Nanobody design against a plant glutathione-specific gamma-glutamylcyclotransferase

The target was a glutathione-specific gamma-glutamylcyclotransferase from flowering plants (Mesangiospermae), a type of enzyme that breaks down glutathione. The site was a surface made mostly of loops, bordered by a helix.

Target sequence: MVFWVFGYGSLVWNPGFEYDEKVVGFIKDYRRVFYLACFDHRGTPEYPARTCTLEHKKGAICWGAAFCVRGDPKKEKMVMQYLERRECEYDKKTLVNFYKKGDSLKPAFKGVVVFTSTNDKKNKYYLGPAPLEDMARQIATACGPCGNNRDYIFLLEKAMYDIGHEDDMVIELANEVRKVLSVSGNVHPNDKKLFGRLKALLNILH

Starting nanobody (VHH): DVQLQASGGGSVQAGGSLRLSCVASQNISRFYVLGWYRQVPGSQRERVALIVNQNIFYAGSVEGRFTISRDNAKNSIYLQMNNLKPEDSAVYYCRALSGIEYWGQGTQVTVSS

This is the structural model for those sequences.
């Protein structure tokens, strides 16, 4: 039995489980959006992080990577349990077709698992859309026990570049975050303290 | 530029109730965090209650006694405070976050035993 999961966010650069193959490709009828809250990893309830999920959109494509796990049912179950804990902010699992470059009509794999977070009134992790500038300010400043939000967007930008399928929204958002960080030198003294720490962390990544 | 105007503070005996109001100068539906904080002189400002989109978070010390709510039509955020205790005495500040953080001027709550 072969188990496939589609990564479009942090799974692309950090799957966190042992896998047998990683295949670059895309899924149909979904687009990457930054509508998901994080309260306990890269943010807090006071300064929630903003991370990506998928939104159903007929005709859209979303590039990423499929990861497979081959082996006995025990190994597959352990990986699925890990993913369910890691993706607890995602309220839905669906099965999708996965396509490789060069054949957008015939699926390379069927039944690929994808985790999404939907616009459901019961979904406490769904933030929804916001103006680009507001999202960028949120991402530039949010920080939690497991790191800061801005690293998430910069790592995603690099991951999409590395697989050869850059995402225009990711680039646009990352650039807006960089604009926010570069302007921070002219802010109120309390804001300077916060942005000073963010600038130091950004410089470490270089 | 967003302005937040806090009101409704005052003096009350222990066990009493107060309702705080905060009126925003802009449509509050744009803010993804709305909340109330409080500060006692010499201490850091602490979270009391937040609305984060569709979620409500309370500090453990006020859960069950305080209720945060919003009225988008009036651009207002409320804090209903019941069964007040002397340790609830503080300046209460409303907060709104949309990328930039905005604070109200504060309203004093004093609870006497």

Residues are numbered sequentially along each chain, not by an antibody scheme. All structures were modeled, and every effect on binding is an estimate that has not been tested in the laboratory.

On the target, one loop region supplied F39, P45, E46, Y47 and P48, with R50 on a nearby strand. Another supplied K121, N123 through L127, and A130, while the helix contributed D134, R137 and Q138. The starting nanobody's CDR2 spanned both loop regions, and its CDR1 and CDR3 each reached from the target's Y47 and P48 area to the helix. Each candidate carried replacements in the nanobody and was compared with the parent sequence, meaning the best design up to that point. Replacements were carried forward only when a candidate became the new parent.

Candidate 1. F57G in CDR2, together with L97W in CDR3, underperformed the parent sequence in silico by a wide margin. F57 had rested against the target's F39 and P45, and L97 against its Y47, but the candidate could not be placed reliably on the target. Glycine removed an aromatic surface, while tryptophan demanded more room than leucine. Either change could have been responsible.

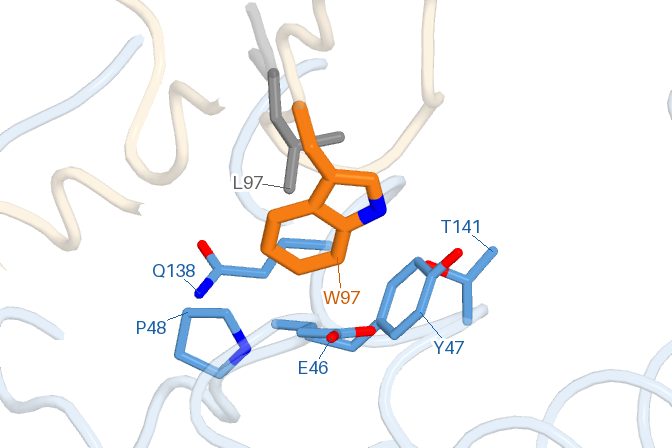
L97W beside target residues E46, Y47, P48, Q138 and T141, with the old side chain in gray, the new one in orange and the target's residues in blue. Only one of the repeated predictions is pictured each time, with dashes for its possible hydrogen bonds; only those that persist from model to model count as bonds in the text.

Candidate 2. With Y32N in CDR1, the nanobody underperformed heavily in silico. The tyrosine had lain against the target's P48 and Q138, linking a loop to the helix, and no dependable binding mode emerged without it. A small polar amide probably could not stand in for the broad face of the ring.

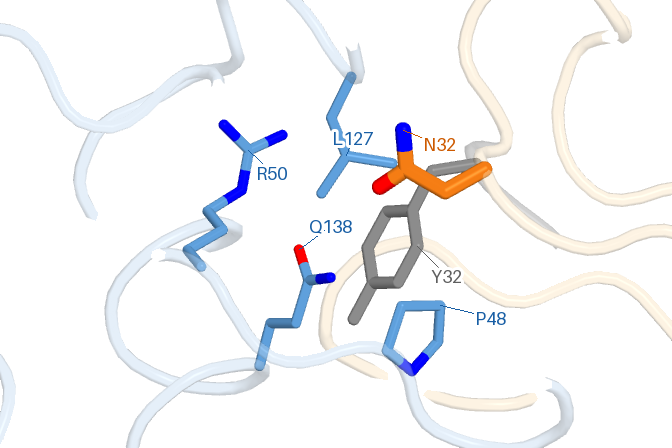
Y32N with the target's P48, R50, L127 and Q138.

Candidate 3. I100E in CDR3 performed about on a par with the parent sequence in silico, and was not kept. Isoleucine had packed against the target's R137; glutamate preserved that contact and added a salt bridge to the same arginine. The cost of drawing charged groups away from water may have canceled the benefit of pairing them.

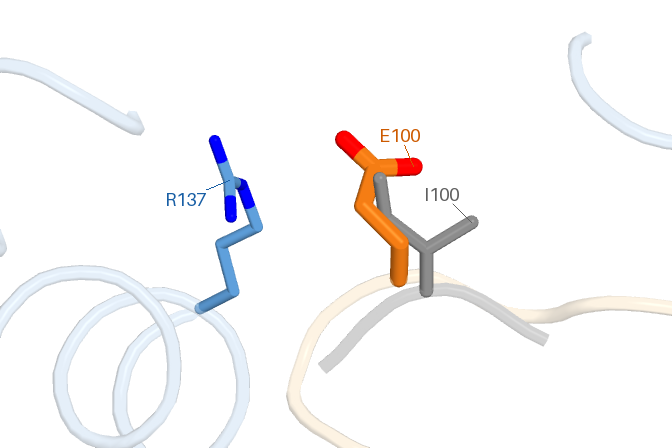
I100E next to the target's R137.

Candidate 4. The CDR1 replacement Y32R strongly underperformed in silico. The tyrosine's contacts with the target's P48 and Q138 gave way to an uncertain placement of the whole nanobody. Arginine is long, but it is also flexible and charged, which suggested that reach alone was no substitute for an aromatic ring here.

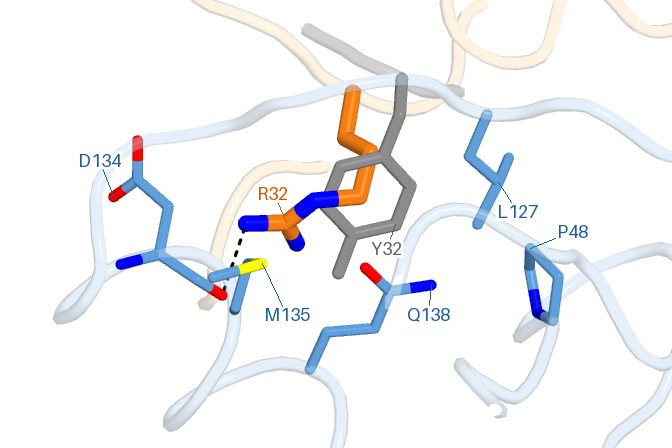
Y32R among target residues P48, L127, D134, M135 and Q138.

Candidate 5. S29E and Y32W, both in CDR1, outperformed the parent sequence in silico, and this candidate became the new parent. Position 29 had no consistent target contact with either side chain. At position 32, tryptophan kept the contact with the target's Q138, left P48, and spread onto L127, A130 and D134. Elsewhere, nanobody V52 gained the target's P45, and nanobody N53 gave up packing against L127 while gaining a hydrogen bond to the N123 backbone. The salt bridge from nanobody R30 to the target's D134 was lost. The larger ring was the likelier source of the gain, although neither replacement was tested alone.

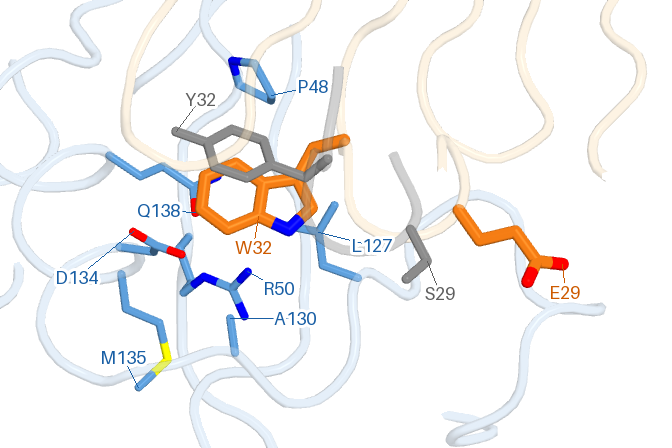
Y32W, from the S29E and Y32W pair, with target residues P48, R50, L127, A130, D134, M135 and Q138.

Candidate 6. N53D in CDR2 fell far behind, underperforming the parent sequence in silico. The asparagine had formed hydrogen bonds with the target backbone at N123 and Y126, whereas the aspartate version had no trustworthy docked position. The two side chains are almost the same shape, so the likely problem was a negative charge, with no hydrogen to donate, placed close to backbone carbonyls.

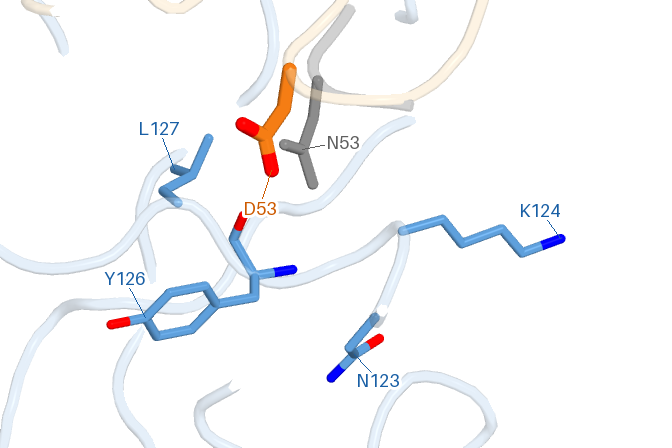
N53D alongside the target's N123, K124, Y126 and L127.

Candidate 7. Pairing N53E in CDR2 with G99T in CDR3 gave a candidate that badly underperformed in silico. N53 had bonded to the target's N123 and Y126 backbone, and G99 had only grazed its D134 and R137. The new complex was too uncertain for contacts to be assigned. An acid at position 53 may again have been unwelcome, but threonine could also have crowded the helix or restricted the shape of CDR3.

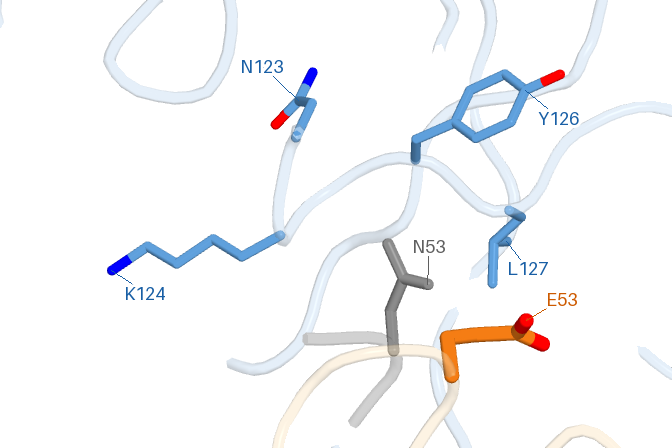
N53E with N123, K124, Y126 and L127 of the target.

Candidate 8. L50V in CDR2 underperformed in silico, and the deficit was large. Leucine had packed against the target's P45 and E46; with valine, the nanobody found no convincing position. Although both are hydrophobic, valine is shorter and branches nearer the backbone, so it may have failed to reach that loop.

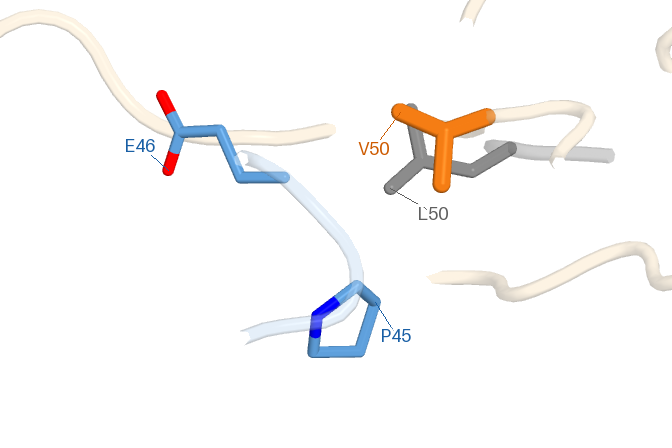
L50V facing the target's P45 and E46.

Candidate 9. The nanobody carrying V52I in CDR2 markedly underperformed the parent sequence in silico. Valine had nestled among the target's F39, P45 and P48, and the isoleucine complex could not be modeled with confidence. Such a large effect from a single added carbon suggested a close fit with little spare room.

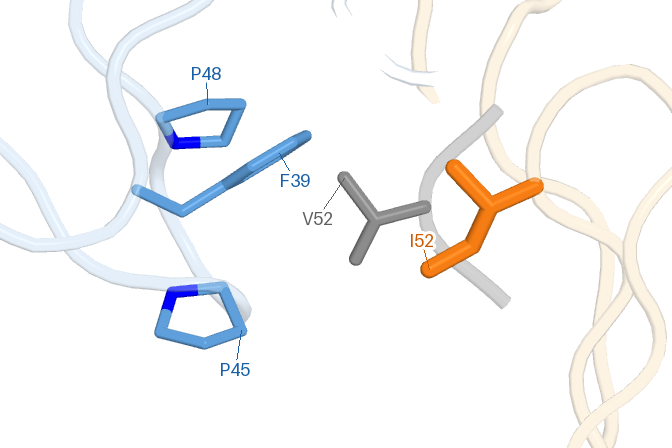
V52I amid target residues F39, P45 and P48.

Candidate 10. R95L in CDR3 underperformed sharply in silico. Arginine had donated a hydrogen bond to the backbone of the target's E46 and lain against Y47. No reliable complex was obtained with leucine, which offers a hydrophobic surface but lacks both the length and the hydrogen-bonding group that probably secured this loop.

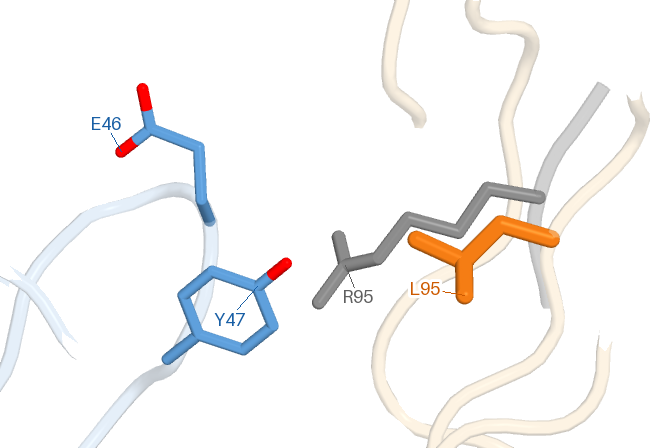
R95L near the target's E46 and Y47.

Candidate 11. For W32S in CDR1, the result was severe underperformance in silico. Tryptophan had covered the target's L127, A130, D134 and Q138, while the serine version settled into no clear binding mode. A side chain this small presumably left the space between loop and helix unfilled.

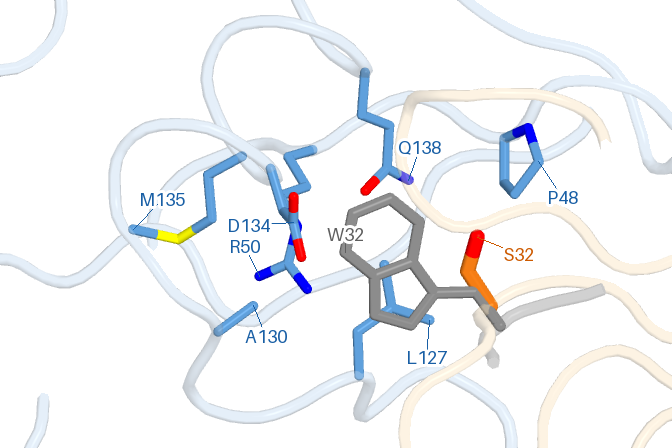
W32S with target residues P48, R50, L127, A130, D134, M135 and Q138.

Candidate 12. L50P in CDR2 underperformed the parent sequence in silico by a long way. Leucine's packing against the target's P45 and E46 was replaced by an unreliable model. Like valine, proline has less reach than leucine, and its ring may also have distorted the nanobody strand leading into the CDR2 loop.

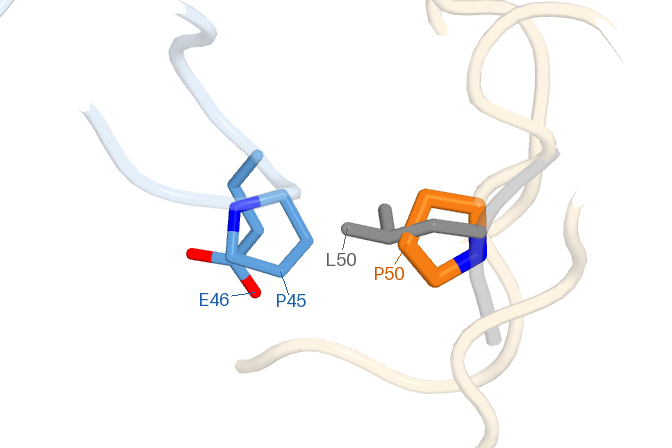
L50P beside P45 and E46 of the target.

Candidate 13. I100L in CDR3 outperformed in silico and was adopted into the parent sequence. Leucine maintained isoleucine's contact with the target's R137 and also touched H206, at the end of the target chain. Moving the branch point outward may have improved the fit, where adding a charge had made no difference. The H206 contact did not persist in the final model, so it was a tentative explanation at most.

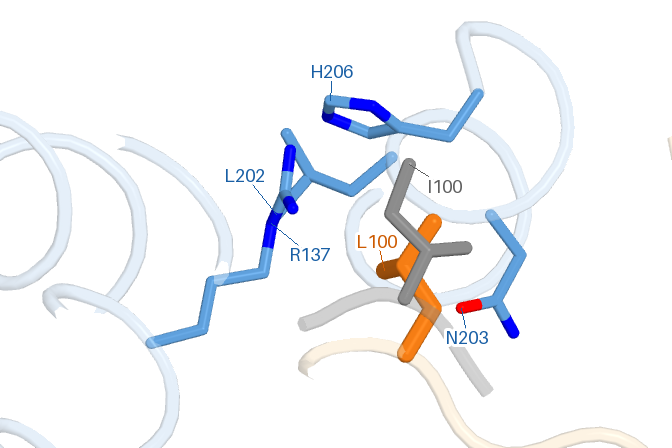
I100L with the target's R137, L202, N203 and H206.

Candidate 14. N53A in CDR2 outperformed the parent sequence in silico by a wide margin and became the new parent. Asparagine's hydrogen bonds to the target's N123 and Y126 backbone disappeared, and alanine only brushed K124, Y126 and L127. Neighboring nanobody residues adjusted: Q54 exchanged a hydrogen bond to the target's K121 backbone for one to N123 and gained packing against K124, while V52 packed against the target's P48. A small, neutral residue apparently let CDR2 seat better, which also fitted the poor results with acids at this position.

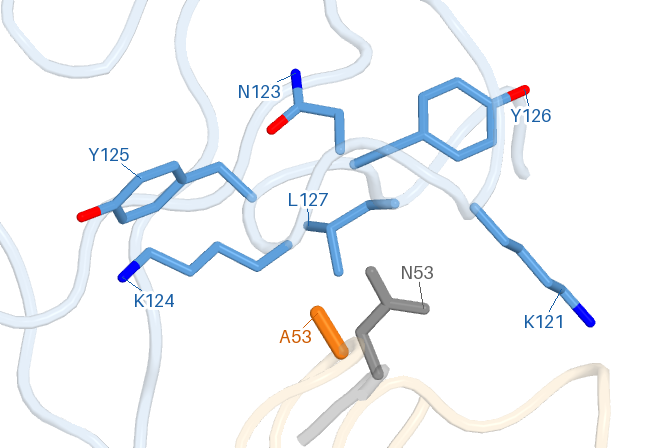
N53A against the target's K121 and the stretch from N123 to L127.

Candidate 15. W32D in CDR1 combined with Q54Y in CDR2 greatly underperformed in silico. In the parent, W32 packed against the target's R50, L127, A130, D134 and Q138; aspartate kept only the packing on L127 and formed a salt bridge with R50. Tyrosine at position 54 still lay against the target's K121 and K124, but glutamine's hydrogen bonds to the N123 and Y126 backbone gave way to a main-chain bond with K124. Nanobody R30 regained its salt bridge to the target's D134, while nanobody E29 lost one that it had by then formed with K121. The new charge pairs evidently did not compensate, though the two replacements could not be judged separately.

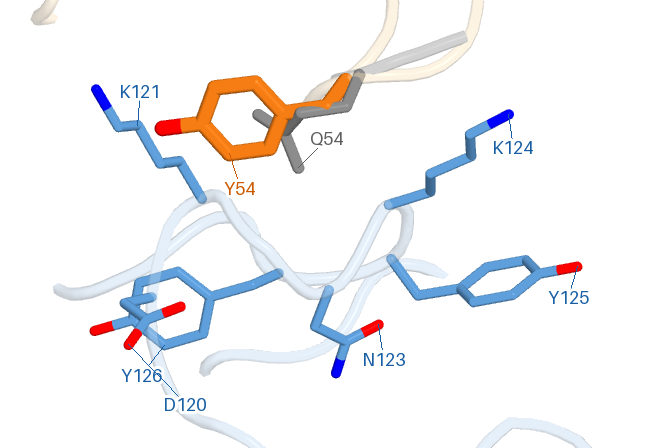
Q54Y with target residues D120, K121, N123, K124, Y125 and Y126.

Candidate 16. A candidate with W32I in CDR1 and F57A in CDR2 also underperformed heavily in silico. Isoleucine touched the target's P48, L127 and Q138 but lost tryptophan's contacts with R50, A130 and D134. Alanine retained no consistent contact where F57 had met the target's F39 and P45. Nanobody R30 and L97 picked up the target's D134 and Y47, respectively. However, nanobody E29 lost its salt bridge to K121, Q54 its hydrogen bond to N123, and N55 its packing against F39. Removing both aromatic rings probably loosened the interface, with each one's share unresolved.

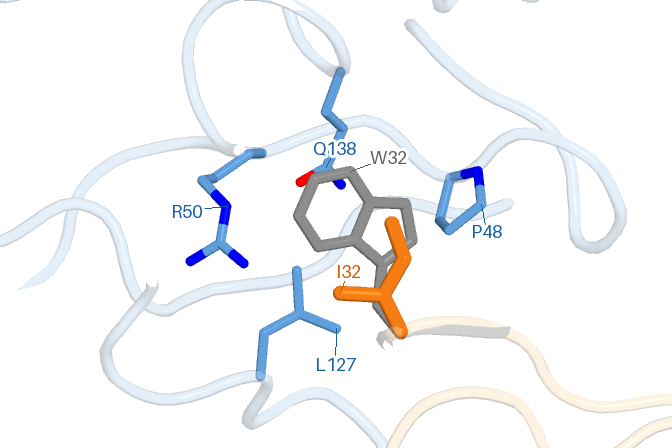
W32I with the target's P48, R50, L127 and Q138, with the old nanobody superimposed on the new pose.

Candidate 17. Q54D in CDR2 underperformed the parent sequence in silico. Glutamine had packed against the target's K121 and K124 and hydrogen-bonded to the backbone of N123 and Y126. Aspartate made only glancing contact with the lysines and formed no salt bridge, despite its opposite charge. Glutamine's length and amide group seemed to matter more than charge complementarity.

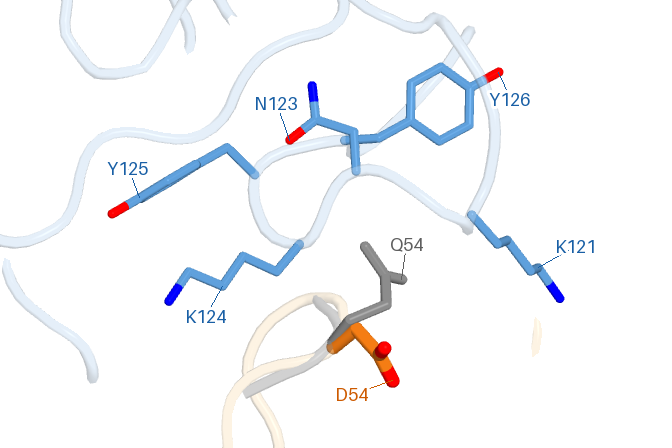
Q54D near the target's K121, N123, K124, Y125 and Y126.

Candidate 18. With V33R in CDR1, the candidate underperformed in silico by a large margin. Valine had packed against the target's P48; arginine instead lay against Y47 and hydrogen-bonded to the E46 backbone, and the nanobody shifted on the target. Nanobody W32 left the target's L127 and D134 and gained Y47, while nanobody L50 lost P45. New contacts from nanobody R30 to the target's D134, and from V52 to E46, did not make up for this. The long side chain appeared to gain its own contacts by displacing better ones.

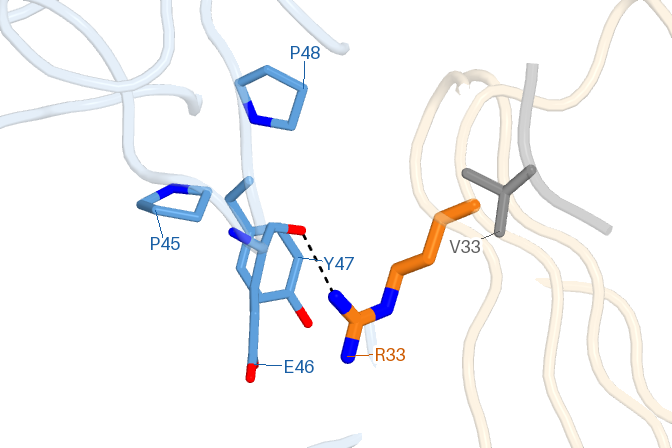
V33R with target residues P45, E46, Y47 and P48.

The best design overall was candidate 14, which carried S29E, Y32W, N53A and I100L. It far outperformed the starting nanobody in silico, and its interface was predicted with confidence.

Final nanobody: DVQLQASGGGSVQAGGSLRLSCVASQNIERFWVLGWYRQVPGSQRERVALIVAQNIFYAGSVEGRFTISRDNAKNSIYLQMNNLKPEDSAVYYCRALSGLEYWGQGTQVTVSS

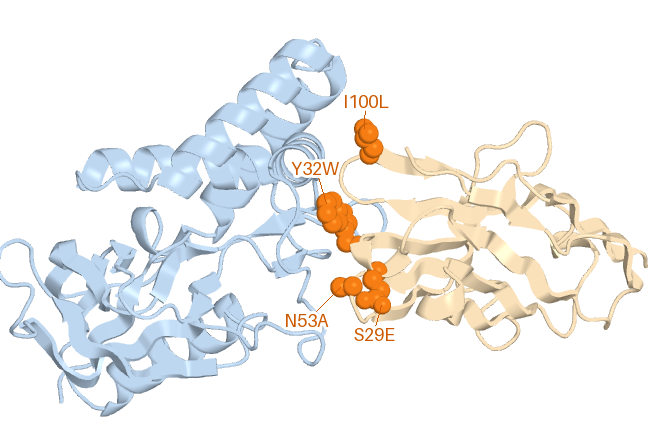
The whole final complex, with the target in pale blue, the nanobody in pale orange and the side chains that differ from the start as orange spheres.

For this target, the predictions favored a large aromatic residue at nanobody position 32, with tryptophan spanning the target's R50, L127, A130, D134 and Q138. Over the target's patch of F39, P45, E46 and P48, they favored the closely fitted hydrophobic set of V33, L50, V52 and F57, although F57 was only ever replaced alongside another residue. Against the target's K121 to Y126 loop, a small neutral residue at position 53 suited best, with the amides Q54 and N55 beside it making backbone hydrogen bonds. In CDR3, the preferred arrangement had R95 bonding to the target's E46 backbone, leucine at position 100 against R137, and the untested E101 engaging Y47. Nanobody E29 paired with the target's K121 in the final model, but its own contribution was never isolated.

The predictions argued against small or nonaromatic residues at position 32, acids at 53 or 54, a long charged side chain at 33, loss of the arginine at 95, and even modest size changes at 50 or 52. Added salt bridges did not in themselves improve predicted binding, and the modeled interface appeared to depend more on shape and on hydrogen bonds to the target's backbone.